# Design review: a nanobody against a Bacteroidales DUF2442 protein

This site on a DUF2442 domain-containing protein from Bacteroidales mixes hydrophobic helices with acidic side chains, a loop arginine and a stretch of strand. A binder has to cover the nonpolar surface while leaving the charges and backbone groups around it either paired or in water.

Target sequence: MDDILTIKSASYVGDYSIVAEFSNGETRLLDFSELVTSGRCMLKMLADKEYFRHFTLDPFTIDWNNEIGFEPEYLYAMSKPLPKYYADNVKHDMVAEEVHRG

Starting nanobody (VHH) sequence: QVQLVESGGGSVQAGGSLRLSCAASGSSISDYTMAWFRQAPGKGREGVAVIFLITLYSDAVKGRFTISQDNAKNTLYLQMNSLKPEDTAMYYCAADKTFRLRFGSRNPERYDYWGQGTQVTVSS

In silico complex, binder last:
């Protein structure tokens, strides 16, 4: 029996890509380019990058407007290892950007 | 509304192969998440393989089973190789069109459309 896989965090990183951390401790690249270009009617909405980047997250789904959603097992299966370049950028993005004297 | 009819089940010795088919009518399967489930006696239905652009397999069958679909024939397939006695079960074809995730793709509650099943029996 495997533990139930959940999503801890997800961040849009440009184009049709999201970087997600899973409950198994892995951070993975979710490249939706093939899904977006599949020609499926419902998935055509994802081709609009403003629509794509405004997803919602809970531990059990990455979801767009309660119309299109994917569960953690599917997301993990479609995921790619996080390239070292992205891993470094994600760490930089996690540093508090607010250093302020105001 | 899609209708699903499985075929290709039967008895085979361990190590053998079977190919299951799921003929669909009423709608094109290209618009659905398609899956194979199985149910052994006294157990619940368990997700074996899912196909929606990519494929997903349970650990129990990974490397031995292959899900595929032929959209021109509107048919889903499950190629089952290196069969084991624990693969003995009633196998069901299932389809989901909603894309709203209350349930994971290997959870039977996600699927609204089901075939009647085809029996696979693997003897040692």
């Amino acid at each position: 029996m495997d533990d139930i896989l959940t999503i801890k965090s997800a961040s849009y990183v440009g184009d049709y890509s999201i970087v997600a951390e899973f409950s198994n401790g892995e951070t993975r690249l979710l490249d939706f380019s093939e899904l977006v270009t599949s020609g499926r009617c419902m998935l055509k909405m994802l081709a609009d990058k403003e629509y794509f980047r405004h997803f919602t997250l809970d531990p059990f789904t990455i979801d767009w407007n309660n119309e299109i959603g994917f569960e953690p097992e599917y997301l993990y299966a479609m995921s790619k290892p996080l390239p070292k370049y992205y891993a470094d950028n994600v760490k930089h993005d996690m540093v508090a950007e607010e250093v302020h004297r105001g | 509304q899609v209708q699903l009819v499985e075929s290709g089940g039967g008895s085979v010795q361990a190590g053998g192969s079977l190919r299951l088919s799921c003929a669909a009518s009423g709608s094109s399967i290209s618009d659905y998440t398609m899956a194979w489930f199985r149910q052994a006696p006294g157990k619940g239905r368990e997700g074996v393989a899912v196909i929606f652009l990519i494929t997903l397999y349970s650990d129990a069958v990974k490397g031995r089973f292959t899900i595929s679909q032929d959209n021109a024939k509107n048919t889903l397939y499950l190629q089952m190789n290196s069969l084991k006695p624990e693969d003995t079960a009633m196998y069901y074809c299932a389809a989901d069109k909603t894309f709203r995730l209350r349930f994971g793709s290997r959870n039977p509650e996600r699927y609204d459309y089901w075939g009647q099943g085809t029996q696979v029996t693997v003897s040692s």

All structures and binding changes here are computed rather than measured. Numbering is sequential along each chain, following no antibody scheme.

In the starting model, the binder's CDR2 loop lies against the target's helices, CDR3 runs beside target Gly69 to Glu73, and CDR1 reaches target Arg40. Every substitution is in the binder, and each mutant is compared with its parent sequence, the best design up to that point.

## Tyrosine in place of Phe52, phenylalanine in place of Leu56, tyrosine in place of Arg106

Applied to the parent sequence, these substitutions strongly disfavor predicted binding. In the parent's CDR2, Phe52 nestles among target Leu35, Arg40, Leu43 and Tyr74, and Leu56 rests against target Glu73, the salt-bridge partner of CDR3's Arg106. The mutant has no reliable pose, so crowding and the lost charge are only possible causes.

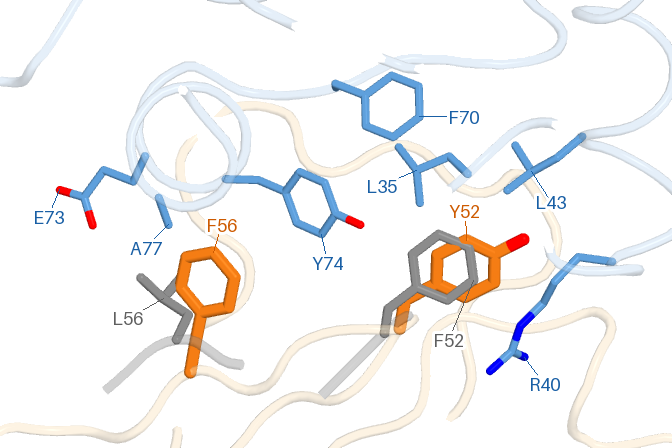
Tyrosine in place of Phe52 and phenylalanine in place of Leu56, with old side chains gray, new ones orange, and target residues including Leu35, Glu73 and Tyr74 blue. Dashes in these pictures mark polar contacts in a single prediction; only those that persist from model to model count as bonds in the text.

## Valine in place of Asp31, tyrosine in place of Phe99, glutamate in place of Arg106

The predicted outcome against the parent sequence is a large loss. Originally, CDR1's Asp31 grazes target Arg40, and CDR3's Phe99 shares a backbone hydrogen bond with target Gly69. Glu106 might repel target Glu73, but the mutant cannot be placed with confidence.

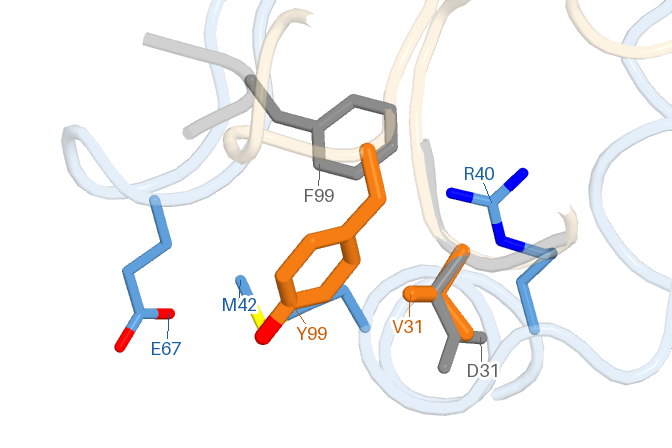
Tyrosine in place of Phe99 and valine in place of Asp31, overlaid on the parent's pose near target Arg40, Met42 and Glu67.

## Proline in place of Phe52, phenylalanine in place of Leu53 and Leu56

These substitutions within CDR2 are predicted to disfavor binding sharply. The parent's Leu53 lies against target Leu35 and Ser38, and its Phe52 backbone hydrogen-bonds to target Tyr74. Proline removes the aromatic ring and could distort this loop, though no dependable pose emerges to show it.

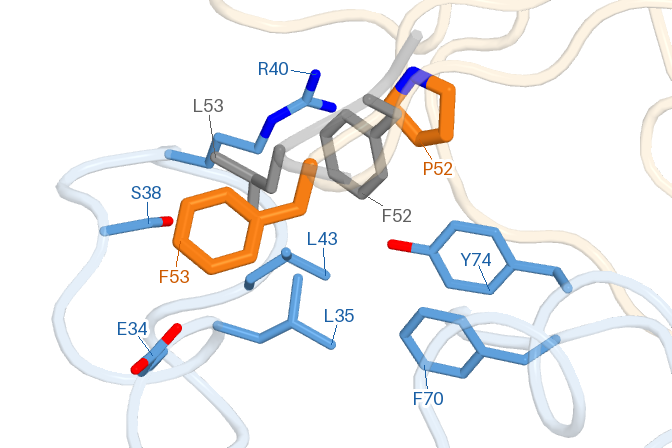
Phenylalanine in place of Leu53 and proline in place of Phe52, near target Leu35, Ser38 and Tyr74.

## Serine in place of Leu53, methionine in place of Leu56

This mutant looks like neither a better nor a worse predicted binder than the parent sequence, which is retained. Ser53 only skims target Leu35, Arg40 and Tyr74, while Met56 extends from target Glu73 to Tyr74 and Ala77. Both changes may be tolerated, or they may offset each other.

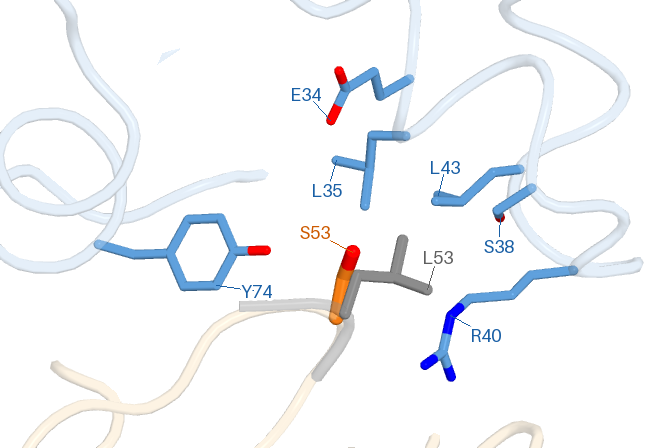
Serine in place of Leu53, near target Leu35, Ser38 and Arg40.

## Leucine in place of Phe52, phenylalanine in place of Leu56, tryptophan in place of Phe99

In the modelled complex, this mutant binds less favorably than the parent sequence. Its pose is uncertain. All three side chains stay hydrophobic, which suggests that shape matters along the target's helices or strand, without showing where.

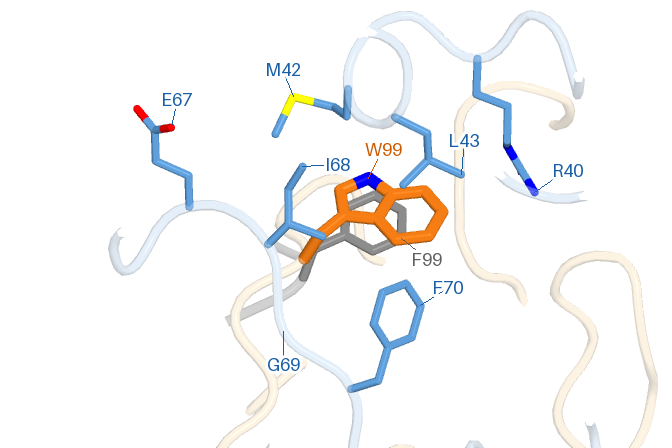
Tryptophan in place of Phe99, near target Met42, Ile68 and Gly69.

## Glutamate in place of Thr98

Applied to the parent sequence, this substitution is predicted to be binding-neutral and is not kept. CDR3's Thr98 brushes target Glu67, and glutamate adds only a glancing contact with target Met42, apparently too peripheral to matter much.

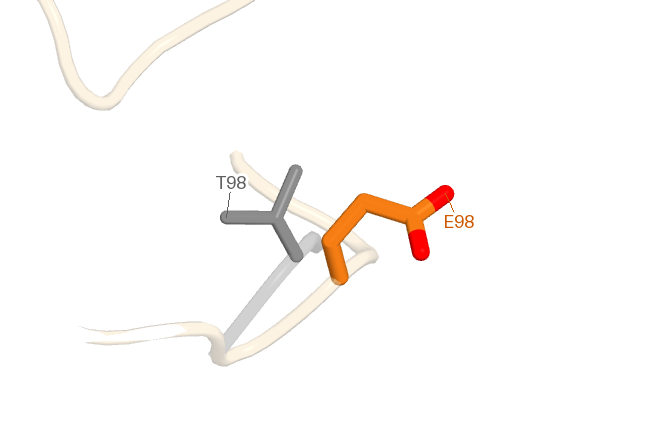
Glutamate in place of Thr98, with no target residue close enough to draw.

## Leucine in place of Arg110

The computed outcome is a wash, so the parent sequence stands. Leucine gives up a CDR3 salt bridge to target Glu71 and scarcely reaches that residue. The pair seems to contribute little, as is common when water competes for the charges.

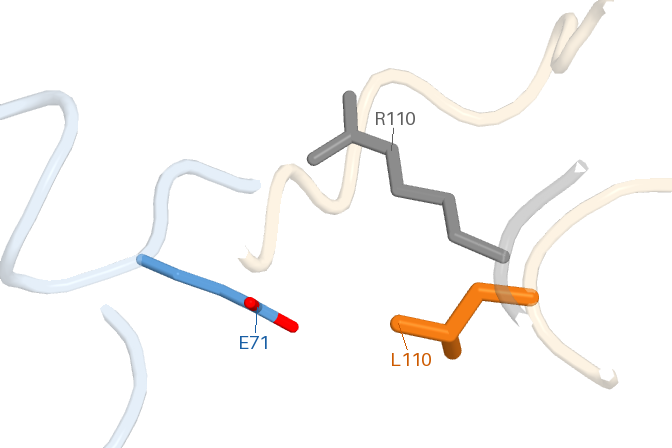
Leucine in place of Arg110, near target Glu71.

## Phenylalanine in place of Asp31, tyrosine in place of Phe52

Together, these substitutions in the binding loops disfavor predicted binding. One removes an acid near target Arg40, and the other adds a hydroxyl to the ring beside target Leu35 and Leu43. Burying that hydroxyl could be costly, but the mutant's contacts are unresolved.

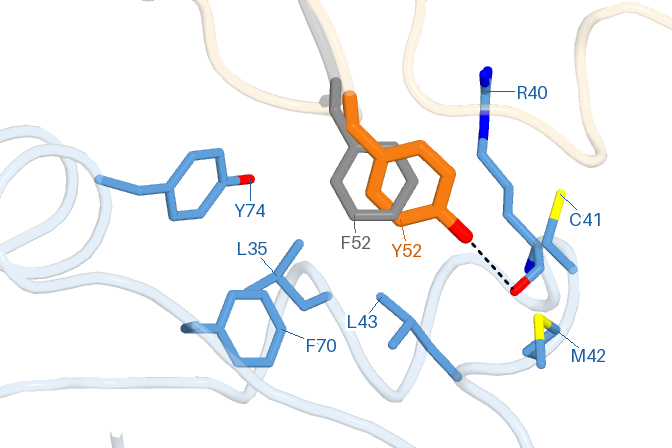
Tyrosine in place of Phe52, near target Leu35, Arg40, Leu43 and Tyr74.

## Glycine in place of Asp31, glutamine in place of Leu101

This mutant looks like a worse predicted binder than the parent sequence. CDR3's Leu101 lies across target Gly69, Phe70 and Glu71, where a polar amide may fit poorly, and glycine may loosen CDR1. No trustworthy pose is available to support either idea.

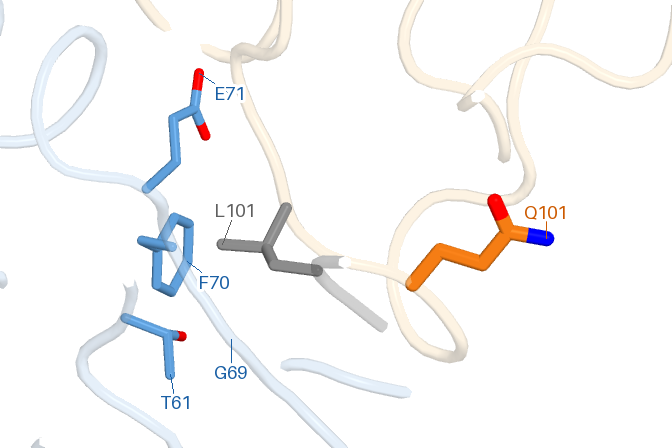
Glutamine in place of Leu101, overlaid on the parent's pose near target Gly69, Phe70 and Glu71.

## Valine in place of Ile54, glycine in place of Lys97, histidine in place of Arg102

In the modelled complex, this mutant binds more favorably and becomes the parent sequence. In CDR2, Val54 keeps isoleucine's contacts with target Tyr74 and Met78 but loses Ala77. In CDR3, Lys97 and Arg102 have no steady partners, whereas the Gly97 backbone hydrogen-bonds to target Arg40, and His102 meets target Thr61 and hydrogen-bonds to Glu71.

The binder shifts, pairing its Asp96 with target Arg40 and giving up backbone hydrogen bonds from its Ser30 and Phe99. Glycine may let CDR3 settle differently, but the substitutions' effects cannot be separated.

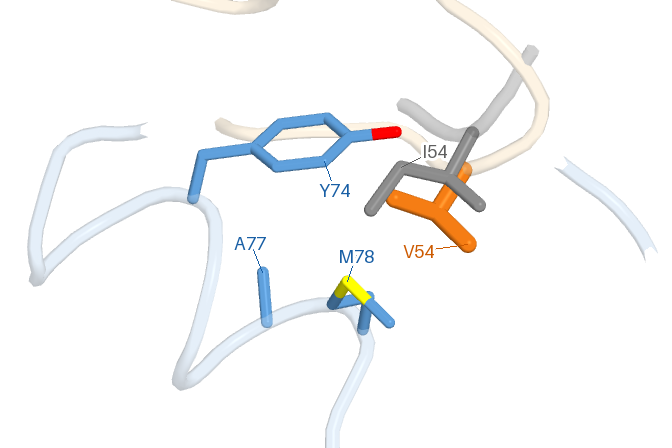
Valine in place of Ile54, near target Tyr74, Ala77 and Met78.

## Glutamine in place of Asp96, arginine in place of His102

Applied to the parent sequence, this pair favors predicted binding and is carried forward. Gln96 abandons the salt bridge to target Arg40, while the restored Arg102 lies against target Thr61 and forms one with Glu71. Binder Phe103 gains a backbone hydrogen bond to that glutamate, and binder Leu101 reaches target Met42. Better pairing along the strand plausibly outweighs the lost bridge.

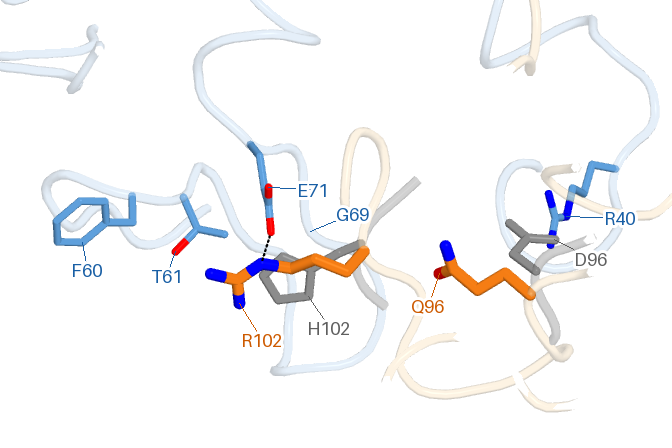
Arginine in place of His102 and glutamine in place of Asp96, with target Arg40, Thr61 and Glu71.

## Leucine in place of Phe52, arginine in place of Leu56, tryptophan in place of Leu101

The predicted outcome against the parent sequence is a heavy loss. The parent's Leu101 now touches target Met42 and pairs its backbone with Glu67 and Gly69, an arrangement tryptophan could crowd. Any attraction between Arg56 and target Glu73 fails to rescue the combination, which finds no convincing pose.

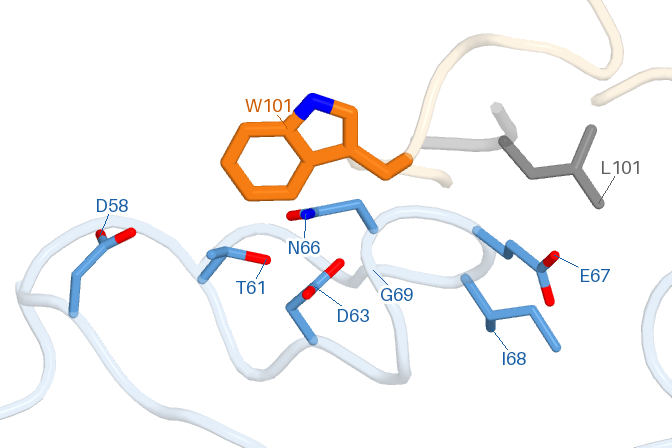
Tryptophan in place of Leu101, near target Asn66, Glu67 and Gly69.

## Phenylalanine in place of Leu56

This lone substitution within CDR2 strongly disfavors predicted binding. The ring keeps leucine's contacts with target Glu73 and Tyr74 and adds Ala77. Other contacts appear too, but binder Leu101 loses its backbone bond to target Glu67. Since flexible methionine reaches the same residues in an earlier, neutral mutant, the rigid ring may be the problem, though the contacts do not explain so large a loss.

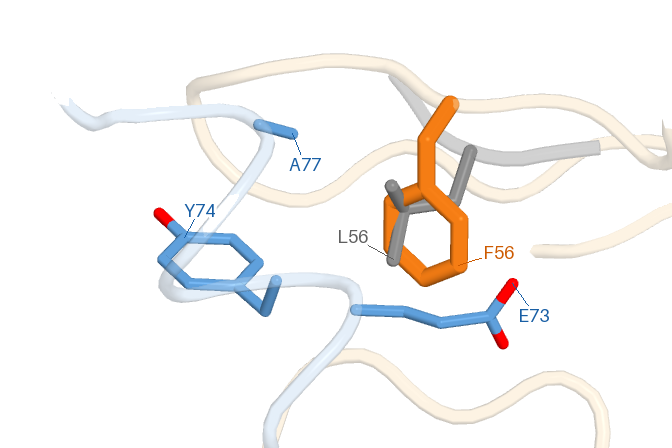
Phenylalanine in place of Leu56, near target Glu73, Tyr74 and Ala77.

## Alanine in place of Phe52, tyrosine in place of Gly97, arginine in place of Phe103

This mutant looks like a far worse predicted binder than the parent sequence. CDR3's Phe103 sits among target Leu43, Ile68, Phe70 and Tyr74, an unpromising home for a charge. Alanine removes another interface ring, and tyrosine restricts the backbone at position 97. With no settled pose, any of these could be responsible.

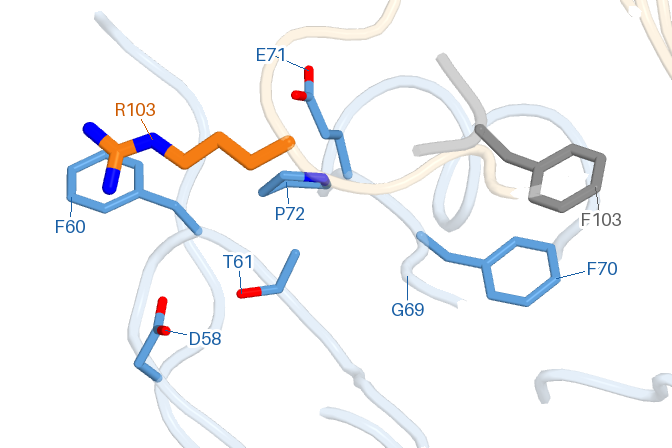
Arginine in place of Phe103, overlaid on the parent's pose near target Gly69, Phe70 and Glu71.

## Phenylalanine in place of Tyr32, methionine in place of Gln96, asparagine in place of Leu101

In the modelled complex, this mutant binds much less favorably than the parent sequence. Position 32 in CDR1 still grazes target Arg40, and position 96 still lacks a steady partner. Asn101 loses leucine's hold on target Met42 and the strand, the binder shifts, and its Phe103 loses target Leu43 and the backbone bond to Gly69. This points toward position 101 without isolating it.

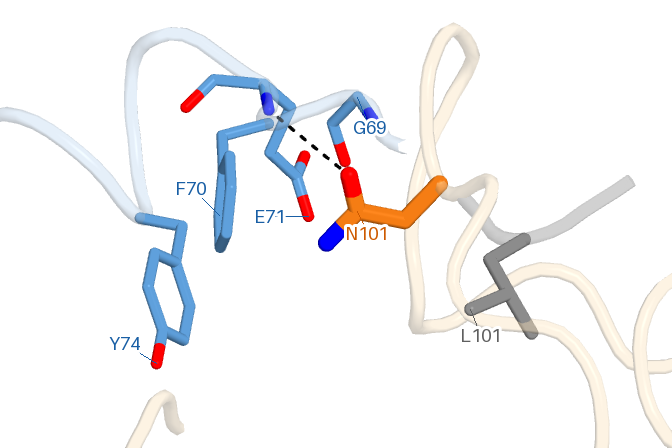
Asparagine in place of Leu101, with the parent overlaid on the new pose near target Gly69, Phe70 and Glu71.

## Phenylalanine in place of Arg100

Applied to the parent sequence, this substitution greatly disfavors predicted binding. Arginine only brushes target Asn66 and Glu67, whereas the ring presses against both. The pose moves, and despite new contacts elsewhere, binder Leu101 loses target Met42 and its backbone bond to Glu67. Closer local packing appears to pull CDR3 out of alignment.

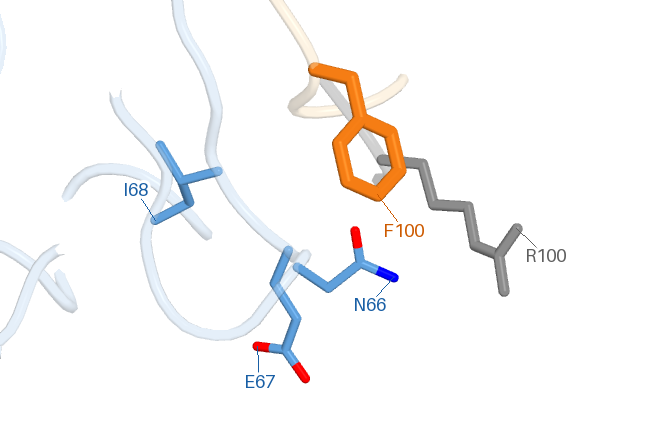
Phenylalanine in place of Arg100, with the parent overlaid on the new pose near target Asn66, Glu67 and Ile68.

## Lysine in place of Thr98

The computed outcome is a gain, and lysine joins the parent sequence. Both residues make only faint contact with target Met42, so the contacts offer no explanation. Longer-range attraction to the acidic target is possible, although glutamate here carries no evident penalty in the starting design.

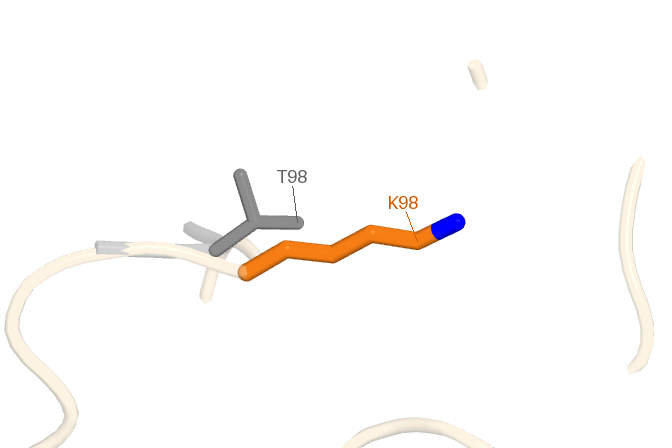
Lysine in place of Thr98, with no target residue close enough to draw.

## Alanine in place of Ser58

This substitution within CDR2 has a neutral influence on predicted binding and is not adopted. Neither residue steadily contacts the target, so the hydroxyl seems dispensable.

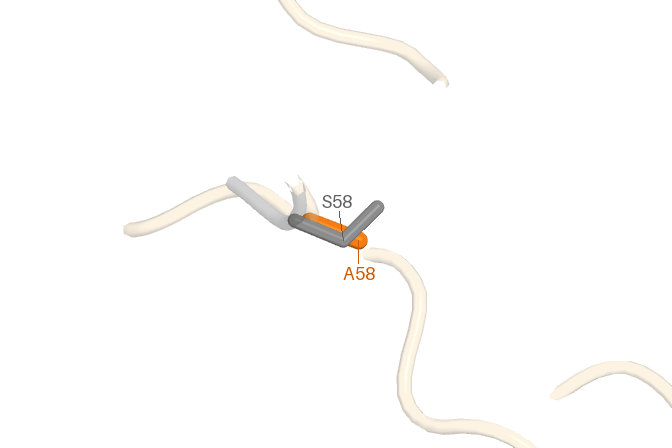
Alanine in place of Ser58, with no target residue near enough to show.

## The resulting design

The best design overall has valine in place of Ile54, glutamine in place of Asp96, glycine in place of Lys97 and lysine in place of Thr98. It is predicted to bind far better than the starting nanobody, with a confidently modelled interface.

Final sequence: QVQLVESGGGSVQAGGSLRLSCAASGSSISDYTMAWFRQAPGKGREGVAVIFLVTLYSDAVKGRFTISQDNAKNTLYLQMNSLKPEDTAMYYCAAQGKFRLRFGSRNPERYDYWGQGTQVTVSS

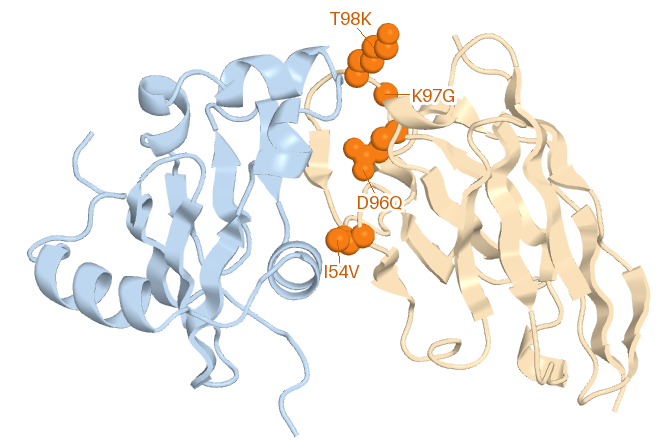
The whole final complex, with the target pale blue, the binder pale orange and side chains that differ from the start as orange spheres.

## What this target wants from a binder

The predictions favor a CDR3 whose backbone pairs with target Glu67, Gly69 and Glu71. Along it, they favor leucine at 101 against target Met42, arginine at 102 bridging to target Glu71, and phenylalanine at 103 against target Leu43, Phe70 and Tyr74. Glycine at 97 may help this arrangement, and lysine at 98 improves predicted binding from the periphery.

On the helices, the favored binder keeps phenylalanine at 52 and aliphatic side chains at 54 and 56. Its Arg106 pairs with target Glu73, while its Thr33 and the backbone of Asp31 hydrogen-bond to target Arg40. Binder positions 53, 58 and 110 appear more forgiving.

The clearest things to avoid are phenylalanine at 56 or 100, each of which adds local contact yet sharply weakens predicted binding. Replacing Phe52, Leu101, Phe103 or Arg106 also looks unfavorable, although that evidence comes only from combined substitutions.